The target was the META domain-containing protein of Campylobacter avium, a putative heat shock protein HslJ.

Target sequence: MLKKLTLCLFALLFITSCAKNTSELSSEKEKSVLATYELSVMKINNKSIKVPKGFEIILFDDNTLSYKGCNVGFGSYQKSDSEISVQISGLTRKMCEKNLMDLENTFVGAFRGEFKTQTSGKNISFINKNSNFFFNILEK

Starting minibinder sequence: NPPPLDDMEEYEFEFYYKDENGRRKRLIIGAYLKKGMSEDEVIEVAERFFREYYEEKLKERRQ

All structures and binding effects here are model predictions, and experiments might show something different.

In the first trial, aspartate in place of the binder's Tyr11 and isoleucine in place of its Ala31 were predicted to hold the target more weakly. Tyr11, on the first strand, had rested against target Lys3, while Ala31, on the second, had only grazed target Leu91, Thr92 and Arg93. The variant could not be placed reliably. Either losing the ring or crowding the second strand might have been responsible, and the starting design remained the baseline.

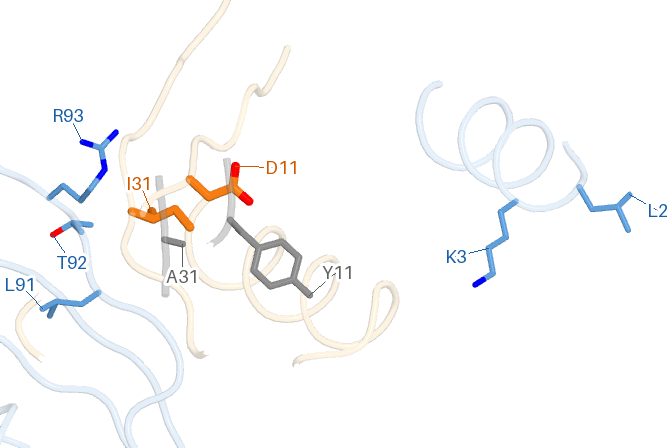
Aspartate in place of Tyr11 and isoleucine in place of Ala31 near target Lys3, Leu91, Thr92 and Arg93, with old side chains gray, new ones orange and target residues blue. Each close-up shows one of several predicted models, with close polar atoms joined by dashes; the text counts only contacts that most of the models share.

What happened to predicted binding with threonine in place of Ile29 was that it went down. This second-strand isoleucine had only brushed target Thr92, yet the variant had no dependable pose. So light a contact hardly explained the loss; the larger nonpolar side chain may have supported the binder's own fold.

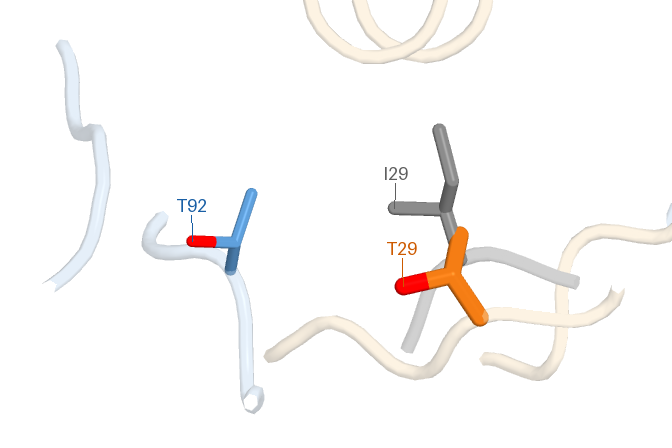
Threonine in place of Ile29, beside target Thr92.

When the binder took on leucine in place of Tyr16, the computed result was essentially no change in binding. Leucine kept this first-strand position's backbone hydrogen bonds to target Leu7 and Leu9 and its packing against Thr6 and Cys8. The binder's Ala46 and Glu47 also reached target Leu7, without evident benefit, so the swap was not kept.

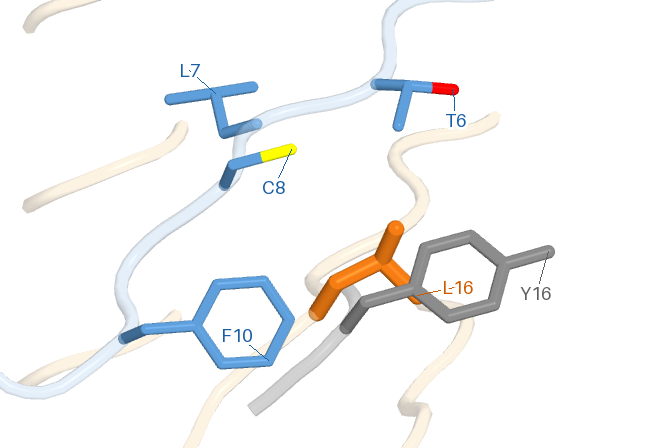
Leucine in place of Tyr16, with target Thr6, Leu7, Cys8 and Phe10.

Under isoleucine in place of Tyr16, modelled affinity hardly moved. The backbone bonds persisted, and the side chain stayed against target Cys8 while exchanging Thr6 for Phe10. Strand pairing, which uses main-chain atoms, apparently mattered more here than an aromatic ring. The baseline kept its tyrosine.

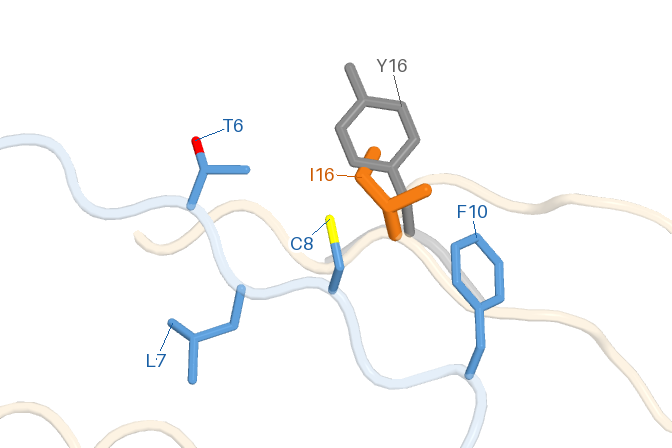
Isoleucine in place of Tyr16, with target Thr6, Leu7, Cys8 and Phe10.

With leucine adopted in place of Lys34, the target was expected to be held more tightly. The second-strand lysine had lain against target Ser89 and bonded to it backbone to backbone. Leucine did the same and also reached Gln87, although binder Leu33 lost touch with target Phe74. A compact nonpolar side chain probably covered these uncharged residues better than a flexible, charged one. This design became the baseline.

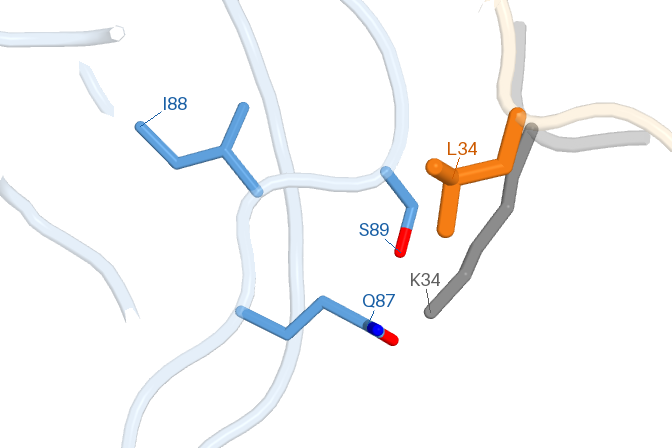
Leucine in place of Lys34, beside target Gln87, Ile88 and Ser89.

Predicted binding fell with arginine in place of both Phe15 and Gly30. On the first strand, Phe15 had nestled against target Leu7 and Leu9, whereas Arg15 found no lasting contact, and the binder's Tyr16 lost its backbone bond to Leu9. On the second, Arg30 kept the backbone bond to target Arg93 but brought like charges together. Both placements looked chemically unfavorable, and the trial could not separate them.

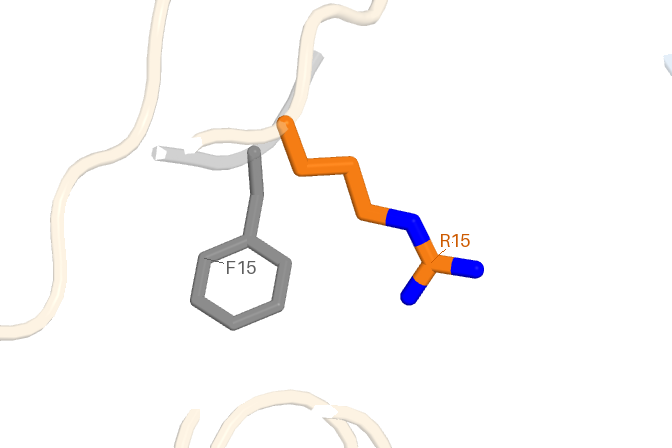
Arginine in place of Phe15, with the old binder laid onto the new pose and no target residue close enough to be drawn.

Giving the binder tyrosine in place of Gly30 produced no real change in computed binding. The backbone bond to target Arg93 survived and the ring settled against that residue, while binder Tyr32 gained a hydrogen bond to it and Val45 left target Phe74. The position evidently had room for a large side chain, but filling it earned nothing, and glycine stayed.

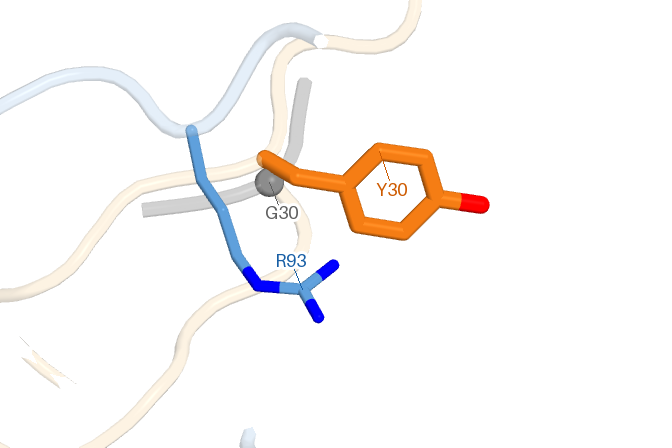
Tyrosine in place of Gly30, beside target Arg93.

Under tyrosine in place of Glu52, predicted affinity moved upward. The glutamate, on the binder's helix, had scarcely reached target Val72, whereas tyrosine pressed against it. The binder's Leu33 and Phe49 also met target Gly90, while Val45 left Phe74. Tyrosine plausibly suited this greasy patch better than a carboxylate, which is costly to take out of water. The swap entered the baseline.

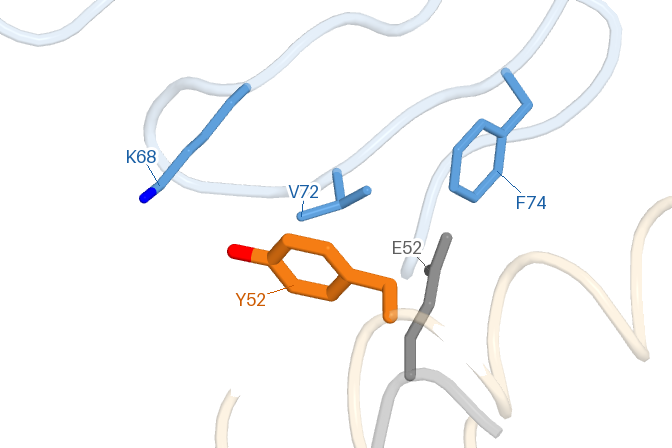
Tyrosine in place of Glu52, with target Lys68, Val72 and Phe74.

With glutamate in place of Leu33, the target was predicted to be held far more weakly. This second-strand leucine had sat against target Gly90, and the variant could not be positioned with any certainty. Glycine lets a partner come close to the backbone but offers nothing to offset a charge, so glutamate probably disrupted a snug nonpolar fit, the binder's core, or both.

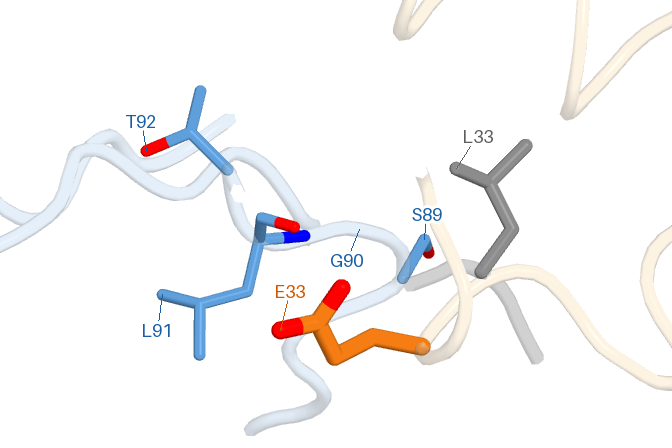
Glutamate in place of Leu33, with the variant laid onto the earlier design's pose near target Ser89, Gly90, Leu91 and Thr92.

Modelled binding stayed put with methionine in place of Asn1. At the binder's terminal loop, a glancing approach to target Met95 became a proper nonpolar contact, while binder Tyr16 slipped off target Cys8. A contact made by a presumably mobile chain end may have been worth little, and the swap was left out.

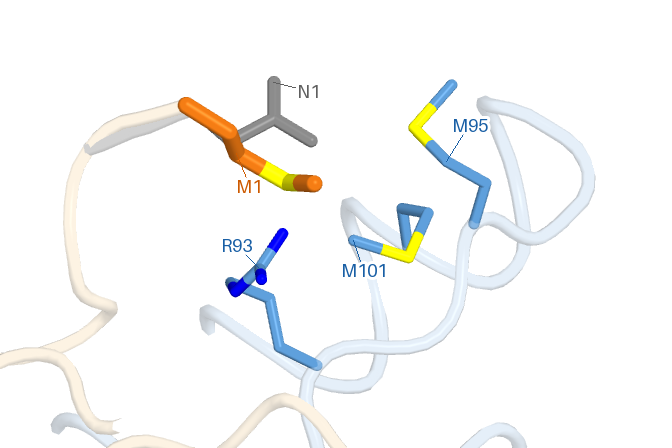
Methionine in place of Asn1, near target Arg93, Met95 and Met101.

When the binder took on phenylalanine in place of Met8 and valine in place of Phe15, the predicted result was an improvement in binding. In the baseline, Met8, at the start of the first strand, had only skimmed target Ile88, Ser89 and Gly90; Phe8 lodged against Leu91 and Val108. Val15, though smaller than phenylalanine, retained target Leu7 and Leu9. The ring's new hydrophobic seat was an attractive explanation, but valine also favors strands, and neither swap was tested alone. Both were carried forward.

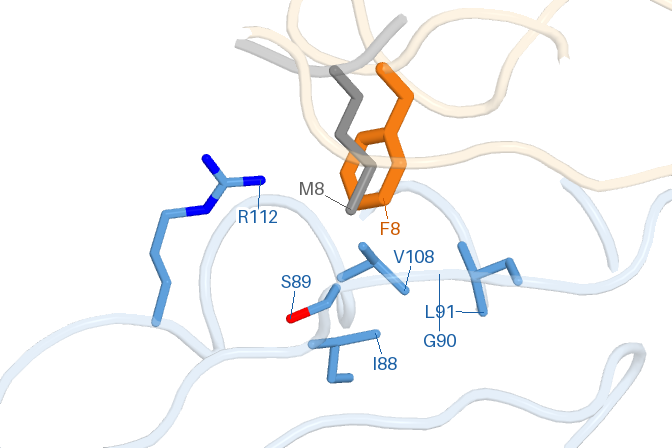
Phenylalanine in place of Met8, with target Ile88, Ser89, Gly90, Leu91, Val108 and Arg112.

Under leucine in place of Glu14, computed affinity moved downward. This first-strand position kept its backbone bonds to target Leu5 and Leu7, but leucine added no packing. Elsewhere, binder Glu12 gained a salt bridge to target Lys4 and binder Tyr52 lost target Phe74. These shifts did not clearly explain the decline, though glutamate may have better suited a spot near the target's polar Thr6.

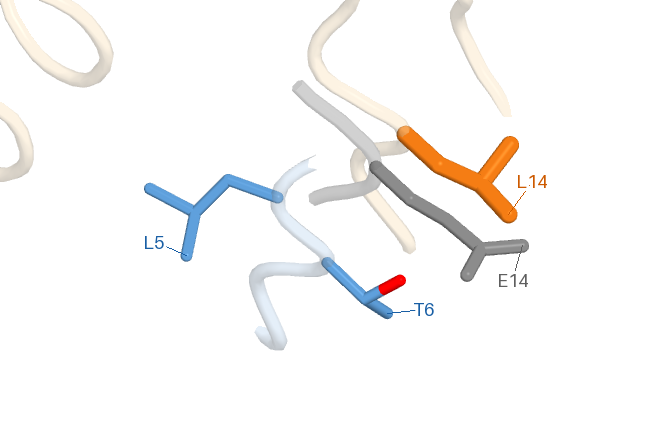
Leucine in place of Glu14, beside target Leu5 and Thr6.

Valine in place of Phe8, together with methionine in place of Glu10, was expected to hold the target far more weakly. Val8 no longer reached target Leu91 or Val108. Further along the strand, Met10 kept the backbone bond to target Lys3 but gave up glutamate's salt bridge to Arg93 and its packing against that residue and Leu2. The binder's Asp7 also lost its salt bridge to target Arg112. Hydrophobic and electrostatic contacts vanished together, so neither swap could be singled out.

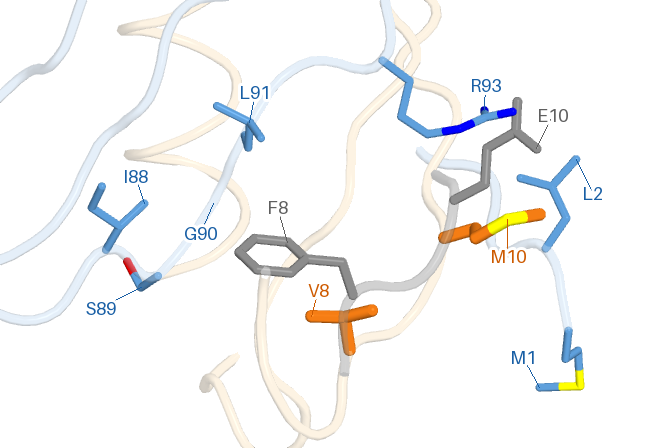
Valine in place of Phe8 and methionine in place of Glu10, with target Leu2, Leu91 and Arg93 among the surrounding residues.

What happened to predicted binding with phenylalanine in place of Tyr52 was that it dropped sharply. The baseline's tyrosine had touched target Val72 and Phe74, and phenylalanine kept only Val72. One helical turn away, binder Arg48 lost its hydrogen bonds to the backbone of target Leu65 and Gly75. A ring alone was therefore insufficient. The hydroxyl had no identified bond to the target, but it may have helped position this part of the helix.

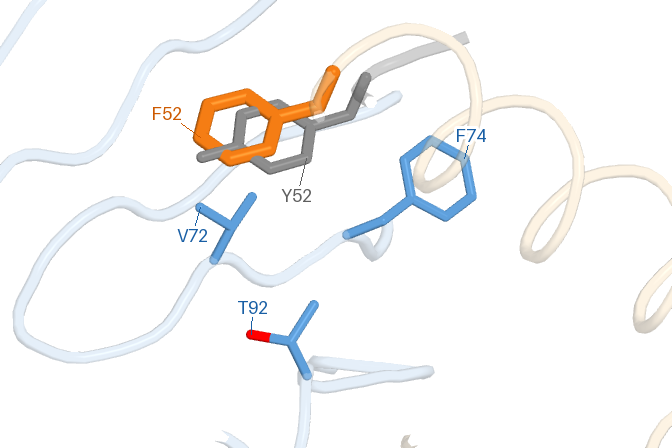
Phenylalanine in place of Tyr52, with target Val72, Phe74 and Thr92.

Giving the binder leucine in place of Glu12 and phenylalanine in place of Tyr32 resulted in a large loss of modelled binding. Leu12 still lay against target Leu2 and paired with the backbone of Lys3 and Leu5, and Phe32 still paired with Leu91 and leaned on Arg93. Binder Arg48, however, again lost its bonds to target Leu65 and Gly75. The local contacts did not account for so steep a fall, though each swap removed a polar group near a positively charged target residue.

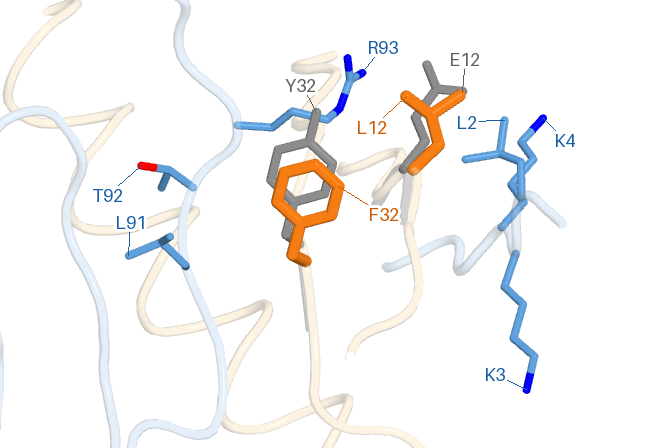
Leucine in place of Glu12 and phenylalanine in place of Tyr32, with target Leu2, Lys3, Lys4, Leu91, Thr92 and Arg93.

Under tryptophan in place of Tyr11 and leucine in place of Met37, predicted affinity rose. Tyr11 had met only target Lys3, while the broader indole spread across Lys3, Lys4 and Leu5, and binder Glu12 gained a salt bridge to Lys4. Leu37, in a loop, kept methionine's contact with target Ser89. Tryptophan lies well against leucine and the hydrocarbon stems of lysines, which may have helped, but its share was not isolated. Both swaps joined the baseline.

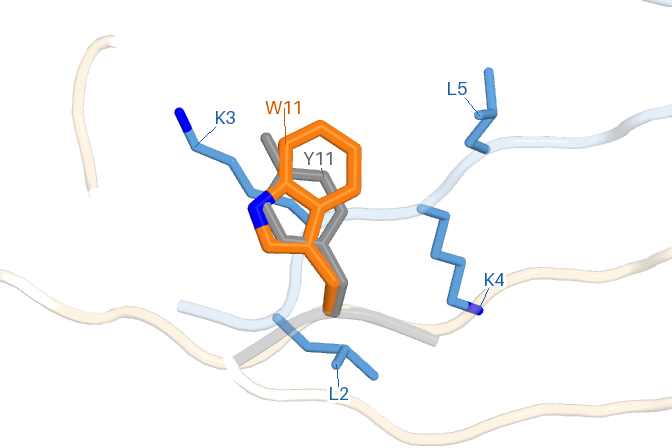
Tryptophan in place of Tyr11, beside target Leu2, Lys3, Lys4 and Leu5.

With glutamate in place of Asn1, the target was predicted to be held about equally tightly. The asparagine had hovered at the edge of target Arg93, and glutamate merely grazed Met95, forming no salt bridge. Like the methionine result, this suggested that the terminal side chain mattered little. The baseline stood.

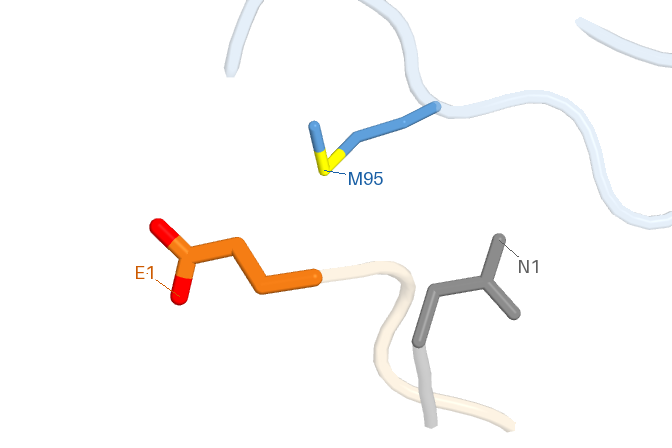
Glutamate in place of Asn1 near target Met95, with the old binder laid onto the new pose.

Computed binding held roughly steady with histidine in place of Tyr16 and arginine in place of Lys18. His16 kept target Cys8 and the backbone bond to Leu7, but lost Thr6 and the bond to Leu9. Position 18 remained peripheral, trading faint contact with target Leu9 and Phe10 for faint contact with Leu13. This end of the first strand seemed forgiving, and neither swap was retained.

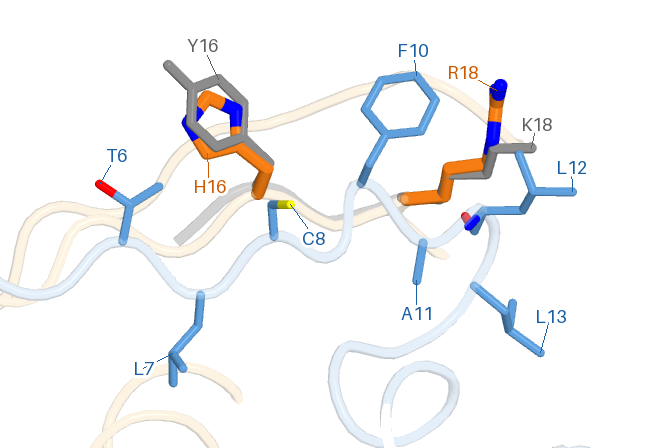
Histidine in place of Tyr16 and arginine in place of Lys18, along the target stretch from Thr6 to Leu13.

The best design was the baseline carrying Phe8, Trp11, Val15, Leu34, Leu37 and Tyr52. It was predicted to bind far better than the starting design, with a confidently modelled interface.

Final minibinder sequence: NPPPLDDFEEWEFEVYYKDENGRRKRLIIGAYLLKGLSEDEVIEVAERFFRYYYEEKLKERRQ

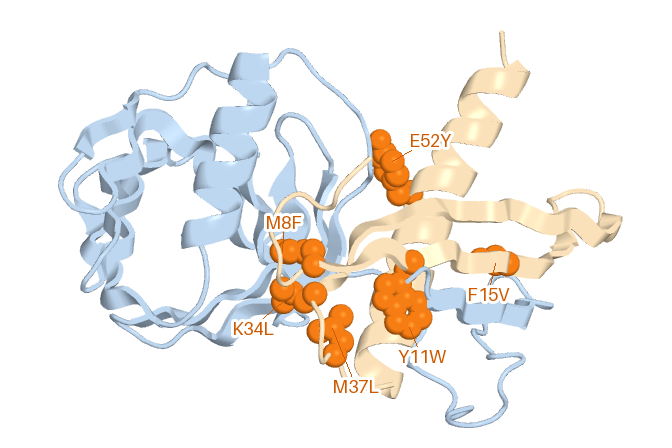
The whole final complex, with the target pale blue, the binder pale orange and side chains that differ from the start as orange spheres.

The predictions favored a binder that paired its first strand with the target from Lys3 to Leu9 and its second with Ser89 and Leu91. Along the first, they favored an aromatic ring at binder position 8 against target Leu91 and Val108, a broad ring at 11 over Lys3 to Leu5, and a nonpolar residue at 15 against Leu7 and Leu9. Binder Asp7, Glu9, Glu10 and Glu12 supplied negative charge for target Arg112, Lys3, Arg93 and Lys4, respectively. The support for positions 8, 10, 11, 12 and 15 came from paired swaps.

Single swaps spoke more directly, favoring the binder's Glu14, Ile29, Leu33 against target Gly90, Leu34 against Gln87 and Ser89, and specifically tyrosine at 52 against Val72 and Phe74. Nearby on the helix, Arg48 bonded to the target's backbone and Phe49 covered Phe74 and Gly90 to Thr92. Binder positions 1 and 16 tolerated variety, and 30 accepted tyrosine. The predictions argued against putting charge on nonpolar contacts, as at 33 and probably 15, and against removing polar groups merely to make the surface greasier, above all the hydroxyl of the binder's Tyr52.